Residue replacements in a nanobody against an archaeal initiation factor

The target was translation initiation factor 2 subunit beta from Candidatus Lokiarchaeota: MSEEEYTKLLDRAFEKIPEGFHETDRWKIPTARLEFEGKNTLIVNFKEIIENLKRDDKHFIKFILQEVGTAGGIKGNKAILKGKQKLSTIDRLIKNYCEKFVICETCLKPDTVIIKEGRSHLLVCHACGTRHPVKL

The starting nanobody (VHH), numbered sequentially rather than by an antibody scheme, was: EVQLVESGGGLVQAGGSLRLSCAASGFTSSENAMTWYRQAPGKEREWVAAISSGGRTNYADSVKGRFTISRDNSKNTVYLQMNSLKPEDTAVYYCNVAILVSERELGSYWGQGTQVTVSS

This is the structural model for those sequences.
Amino acid sequence: MSEEEYTKLLDRAFEKIPEGFHETDRWKIPTARLEFEGKNTLIVNFKEIIENLKRDDKHFIKFILQEVGTAGGIKGNKAILKGKQKLSTIDRLIKNYCEKFVICETCLKPDTVIIKEGRSHLLVCHACGTRHPVKL
Amino acid sequence: EVQLVESGGGLVQAGGSLRLSCAASGFTSSENAMTWYRQAPGKEREWVAAISSGGRTNYADSVKGRFTISRDNSKNTVYLQMNSLKPEDTAVYYCNVAILVSERELGSYWGQGTQVTVSS
């Protein structure tokens, strides 16, 4: 049995999940991983968080900085915040951001985008069509 | 255990009507938004209609005016009344709910689907 034949047999075994069974989707609000650099706090998985949320990195970090009440910004794949910040604080703010700007109030699904309509912004849910005004 | 069971699908001629049912168990459907989706062979699943916990309804443009979503709280059941059916409505129809399973985790639950076939 060749290596290619063996690999194909394994792939067929994993194809046994029946089409037509519903998928159970789980979506987790991401958590931060923090490191400290002098008197500063780094969110070292910042890019991963942004990729999970599918949101603008500048908007997200602006929200975090404003809620903490500190200065900082984006540093490569990381974010930097002045001061030593608690993980529990940062994780709570990530959850708050998701509730305001990611999760649809109507159907609870995170399949949303923010669009600009005139001077206003809308959270648009692609899972149920709800359009909800948001303040950036 | 959260379960959704769709029924009421079948074969119907264009212009006809069908009523789909989604029986819910393991949660109170009136406290959650309930959504209908459909998936035709070889295509991505698309949303069709939604009813919020407060009873507000929303519809995809392709079905607006022809389909009506409704709820019977005494039976923990959501319905999709489909009128003026077109061959393009042929699909497996799925019921769905999203529920908080923890403070940081959302679960999305689907039924097994019911086939709707609209012949020309």

The site had two neighboring patches. The binder's CDR3 ran along target residues 22 to 31 and reached the helix carrying target D91 and K95. Its framework, CDR1 and CDR2 faced the target segments around C107 and C128. Every structure and outcome here reflects a computed view of the interface, not a bench measurement.

Each step was compared with the parent, meaning the best design so far. Residues belong to the binder unless marked as the target's.

Step 1 was A98M+L106F+Y109K, all in CDR3. A98 sat against target L108 and K109, L106 against target W27, I103 and L108, and Y109 against target T24. The predicted annotation was affinity-neutral, so the parent stayed. In a shifted pose, M98 kept the same partners, F106 added target I29, and K109 met target F21. A50 and E103 lost packing, which may have offset the gains.

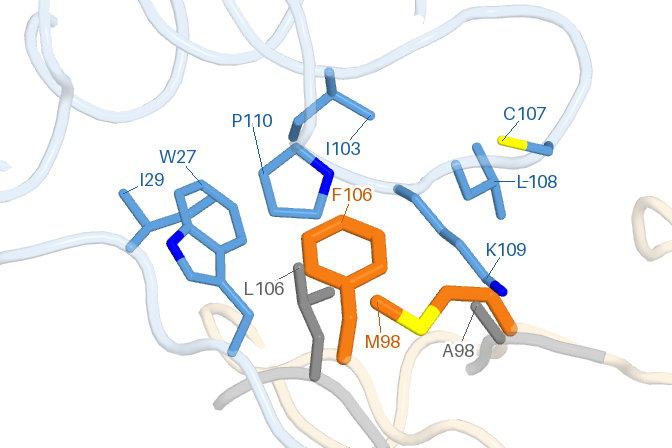
L106F and A98M near target W27, I29, L108 and K109, with old side chains gray, new ones orange and target residues blue. In every panel, a dashed line is a polar contact in that particular model; the text follows the consensus of the predictions, so the two can differ.

Step 2 was E103A+E105K+G107S. E103 rested on target K95, E105 formed a salt bridge with target R26 and touched target K28, and G107 grazed target D25 and R26. In silico, this should lower affinity sharply. No reliable pose emerged. Removing two acids and adding a lysine beside basic target residues plausibly created repulsion.

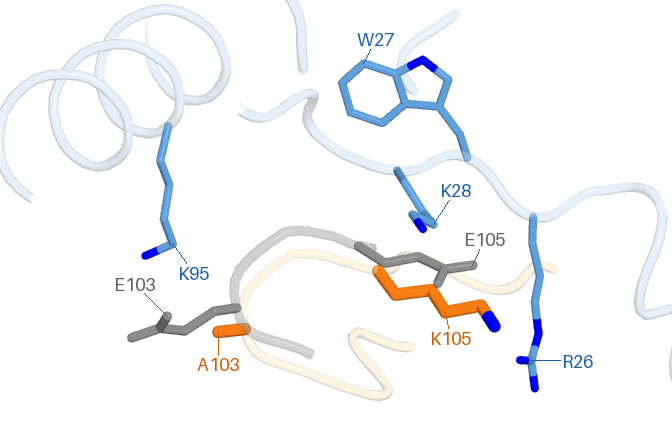
E105K and E103A with target R26, K28 and K95.

Step 3, E105D+G107P+Y109S, altered the same salt bridge, the glycine and the tyrosine on target T24. The predicted affinity class was severely compromised, with no dependable placement. Aspartate keeps the charge but has less reach, and proline restricts the backbone and lacks an amide hydrogen. Either could have disrupted this stretch.

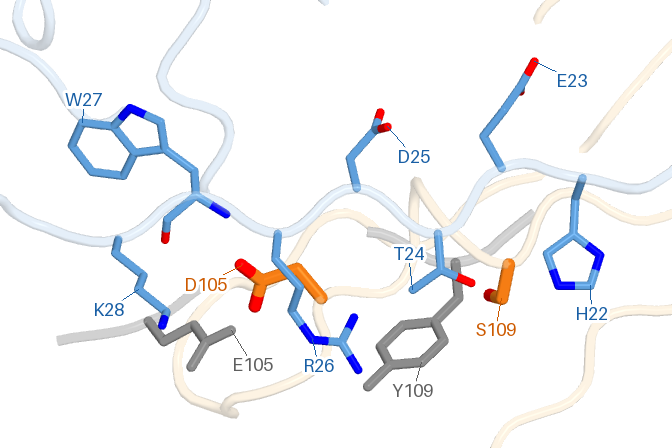
E105D and Y109S with target T24, R26 and K28.

Step 4, A98I+E103L+Y109V, replaced the residues touching target L108 and K109, target K95 and target T24, respectively. The variant would presumably bind far more weakly than the parent. It had no trustworthy pose, so there were no contacts to explain why.

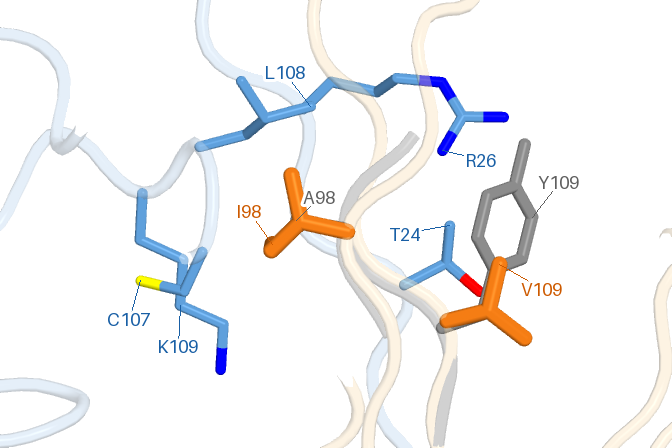
A98I and Y109V with target T24, L108 and K109.

Step 5 was N58Y+N96E+L106R. N58 in CDR2 hydrogen-bonded to the backbone of target C128 and G129, N96 bonded to target K109, and L106 occupied the hydrophobic patch at target W27. The computed annotation was affinity-reducing. E96 gained a salt bridge with target K109, but Y58 traded its hydrogen bonds for packing on target T106 and T130. R106 kept only a backbone bond to target W27, suggesting that a charged side chain suited that patch poorly.

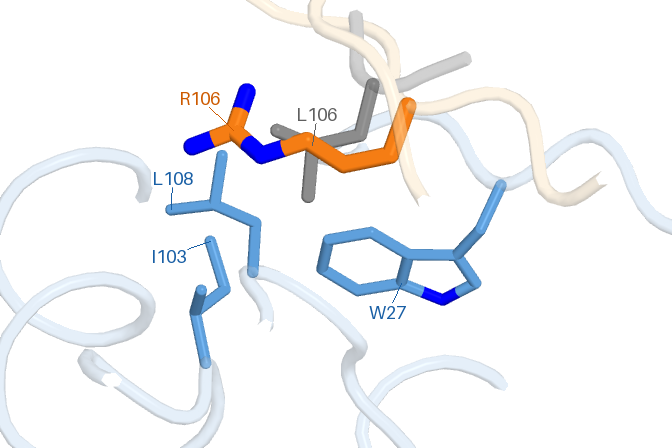
L106R with target W27, I103 and L108.

Step 6 was A98V+L100E+E105A. A98 packed on target L108, L100 only brushed it, and E105 paired with target R26. In silico, affinity should fall steeply, and the binder could not be placed reliably. Losing the salt bridge was one candidate cause, and putting an acid near the target leucine was another.

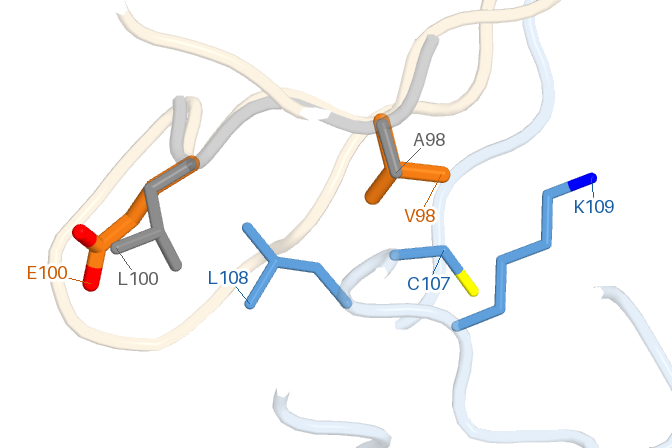
A98V and L100E with target C107, L108 and K109.

Step 7, L106H+G107N+S108L, changed the leucine on target W27, the adjacent glycine, and a serine whose backbone bonded to target D25. The modelled affinity class was compromised. Both backbone bonds survived a pose shift, and N107 and L108 found new packing. However, H106 no longer packed on target W27 or I103, and framework Y37 lost its bonds to target K109 and A127. Those losses probably outweighed the gains.

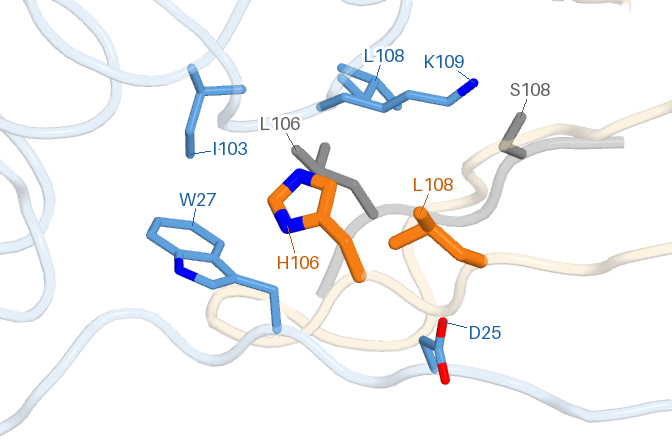
L106H and S108L with target D25, W27, I103 and K109.

Step 8, E105L+L106E+S108D, replaced the partners of target R26, W27 and D25. Binding would presumably be much weaker than the parent's, and no credible pose appeared. The chemistry looked mismatched throughout, with leucine facing basic residues, glutamate facing a hydrophobic patch and aspartate beside another aspartate.

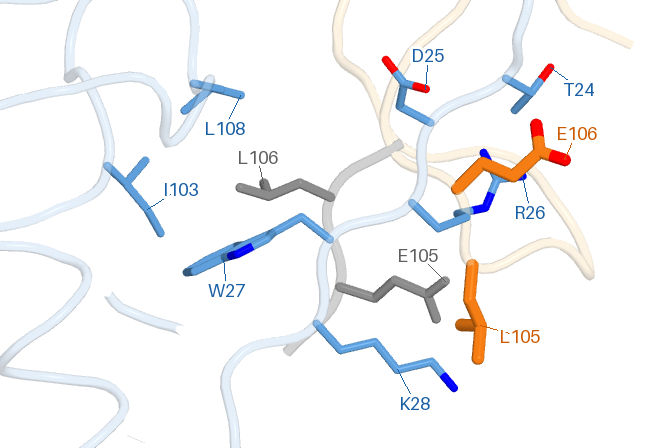
E105L and L106E with target R26, W27, K28 and I103.

Step 9 was L100V+R104D+E105V. Besides the lightly engaged L100 and the salt-bridging E105, it changed R104, which hydrogen-bonded to the backbone of target I29, P30 and D91 and packed on target T31 and K95, among others. The predicted annotation was strongly affinity-reducing, with no settled pose. Aspartate has neither arginine's length nor its hydrogen-bond donors, though the missing salt bridge could also have mattered.

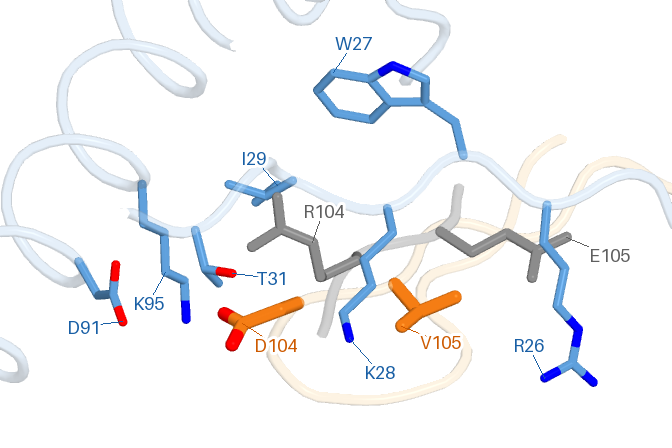
R104D and E105V with target R26, I29, T31 and D91.

Step 10, V101A+R104Y+L106F, replaced the valine on target R26, that same arginine and the leucine on target W27. In silico, this should weaken binding greatly, and the pose was again unreliable. Since F106 had been tolerated in step 1, suspicion fell on the other two, especially the loss of the well-connected arginine.

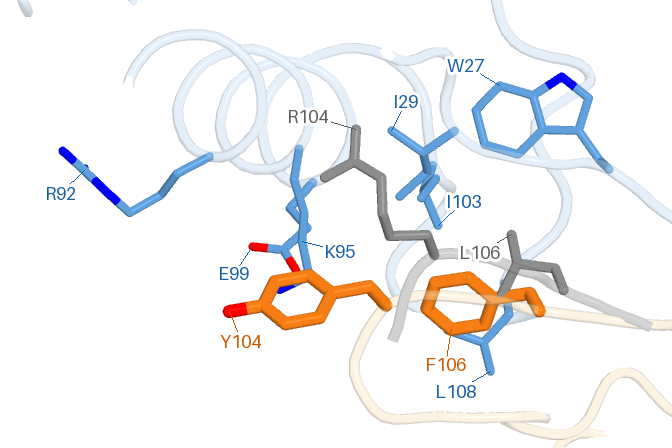
R104Y and L106F with target W27, I29, K95 and I103.

Step 11 was A50T+I99V+Y109L. A50 in CDR2 touched target C128, I99 skimmed target L108, and Y109 lay on target T24. The predicted affinity class was improved, and this became the parent. The pose shifted, with T50 still on target C128, V99 on target F14 and F21, and both L109 and V101 on target F21. Covering these aromatic rings with aliphatic side chains may have supplied the gain, despite some lost packing at E103, E105 and L106.

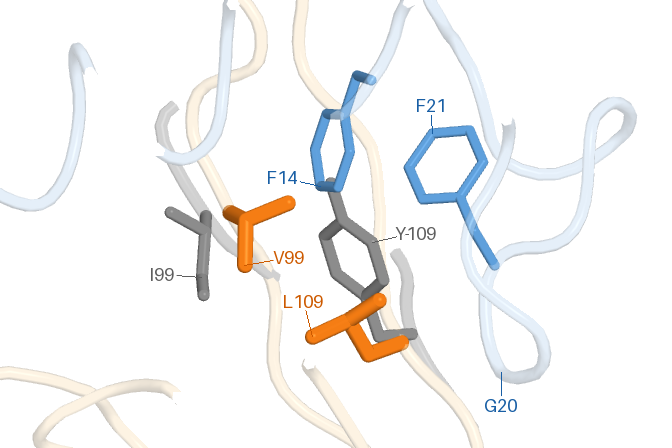
Y109L and I99V with target F14, G20 and F21.

Step 12 was L106F+G107L+L109K. In the new parent, L106 packed on target W27 and I103, G107 made only glancing contacts, and L109 lay on target F21. Binding would presumably be on par with the parent, which was retained. After another shift, F106 spread over target residues 24 to 27, K109 and P110, and L107 met target R26. The binder's K109 had no stable partner, and V99 and V101 lost packing on the target phenylalanines, so the changes apparently cancelled.

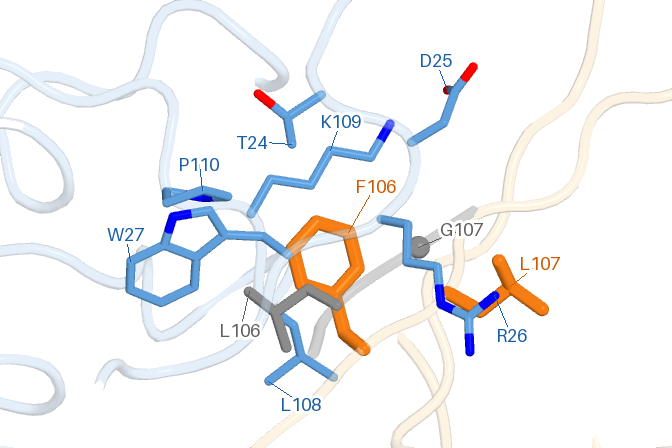
L106F and G107L with target T24, R26, W27 and P110.

Step 13 was F27M+A33N+E103Y. In CDR1, F27 had no lasting contact and A33 touched target C107, while E103 in CDR3 formed a salt bridge with target K95. The computed annotation was affinity-reducing. M27 remained unengaged, N33 bonded to the backbone of target E105, and Y103 touched target K95 and Y6. Losing the charge pair, along with N58's bond to target G129, was a plausible cause.

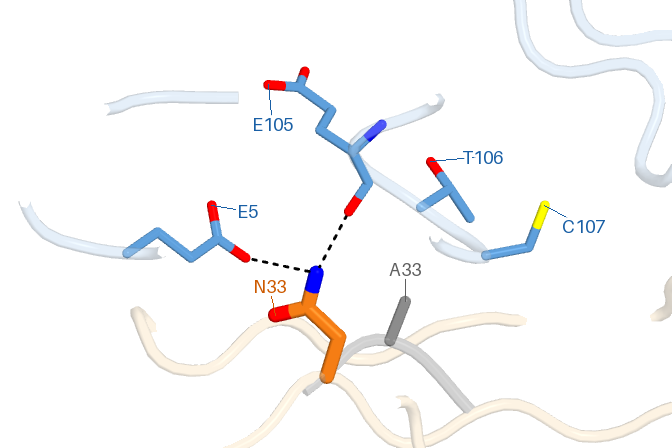
A33N with target E105, T106 and C107.

Step 14, V101L+L106W+S108G, replaced the valine on target F21, the leucine on target W27 and I103, and a serine hydrogen-bonded to target D25. In silico, this should lower affinity. L101 moved to target R26, G108 bonded to target D25 through its backbone, and W106 kept target W27 but lost target I103. Tryptophan may have been too bulky to settle into the patch.

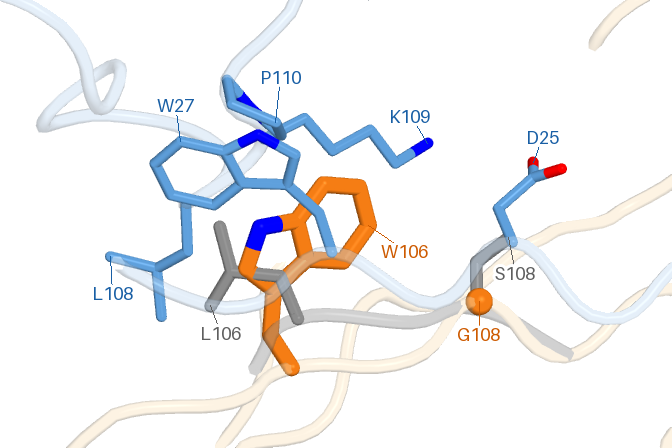
L106W and S108G with target D25, W27 and L108.

Step 15 was A98M+L106F+G107L. A98 sat on target L108 and K109, L106 on target W27 and I103, and G107 hardly touched anything. The modelled affinity class was improved, making this the parent. In a shifted pose, M98 kept its partners, F106 covered target W27, I29, I103 and L108, and L107 reached target F14 and R26. Fuller hydrophobic packing probably helped. Context evidently mattered too, since each replacement had already appeared in a neutral step.

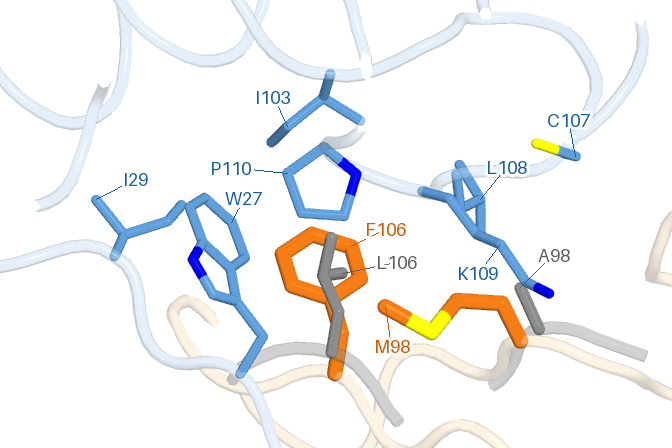
L106F and A98M with target W27, I29, I103 and L108.

Step 16 was A33S+R104Y+F106L. A33 touched target T106 and C107, R104 bonded to the backbone of target I29, P30 and D91, and F106 filled the hydrophobic patch. Binding would presumably be far weaker than the parent's. S33 bonded to the backbone of target T106, but Y104 lost the bonds to target P30 and D91, L106 covered less, and N58 lost both its bonds. Leucine had served at 106 in earlier parents, which again cast suspicion on losing the arginine.

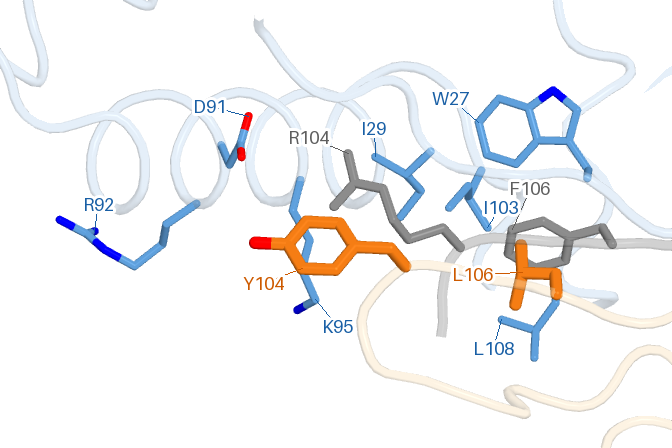
R104Y and F106L with target W27, I29, D91 and I103.

Step 17, V99A+E105Y+F106S, replaced the valine on target F14, the phenylalanine on target W27 and the glutamate paired with target R26, which also lay near acidic target D11. The predicted annotation was strongly affinity-reducing. A99 lost contact, Y105 only packed on target K28, and S106 kept just its backbone bond. Any relief of repulsion from target D11 apparently could not repay the lost salt bridge and packing.

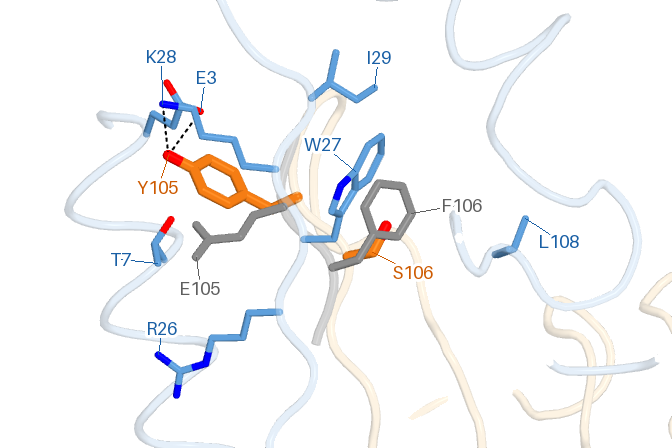
E105Y and F106S with target R26, W27, K28 and I29.

Step 18 was E31S+T50A+L109K. E31 in CDR1 had no persistent contact, T50 touched target C128, and L109 lay on target F14, F21 and T24. In silico, this should raise affinity substantially, and it became the parent. The pose shifted, K109 hydrogen-bonded to target T24, S31 grazed target L108, and the restored A50 stayed on target C128. CDR2 gained packing through S52 on target T106 and R56 on target E105. Better seating on that segment may explain the gain, but no single replacement could be credited.

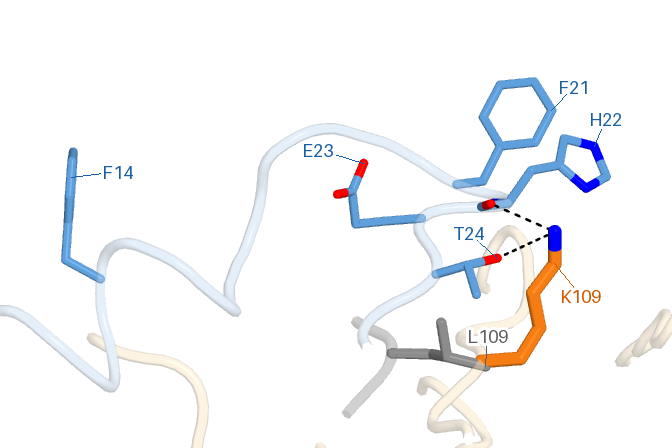
L109K with target F14, F21 and T24.

That design was the best overall, with a confidently modelled interface and far stronger predicted binding than the start. It carried E31S+A98M+I99V+L106F+G107L+Y109K: EVQLVESGGGLVQAGGSLRLSCAASGFTSSSNAMTWYRQAPGKEREWVAAISSGGRTNYADSVKGRFTISRDNSKNTVYLQMNSLKPEDTAVYYCNVMVLVSEREFLSKWGQGTQVTVSS

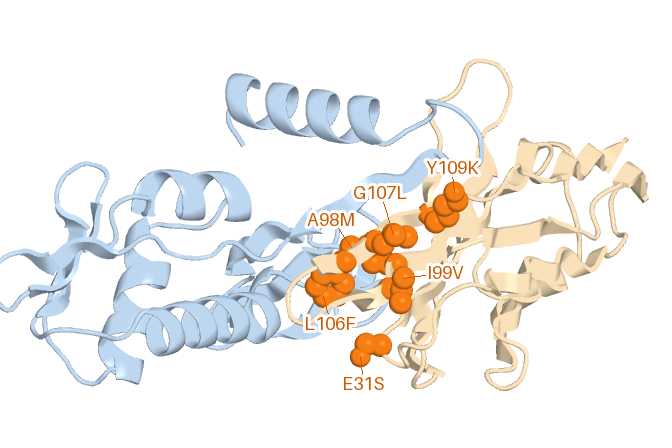
The final complex, with the target pale blue, the binder pale orange and side chains differing from the start as orange spheres.

The predictions favored a CDR3 that paired like a strand with the target, with backbone bonds from positions 104, 106, 108 and 110 to target I29, W27, D25 and E23. Its key side chains were arginine at 104, reaching the backbone of target P30 and D91, glutamate at 105 for target R26, and phenylalanine or leucine at 106 for the hydrophobic patch around target W27 and I103. Glutamate at 103 suited target K95. M98, L107 and K109 worked in the final combination, although their value appeared to depend on context.

On the other patch, the predictions favored keeping Y37 and N96 bonded to target K109, N58 bonded to the backbone of target C128 and G129, and W47 and small residues at 33 and 50 packed around the target cysteines. They argued against replacing R104 or E105, putting proline at 107, or putting a polar, charged or oversized residue at 106. Because replacements always came in groups, these preferences remain inferences, firmest for the repeatedly varied positions 104 to 106.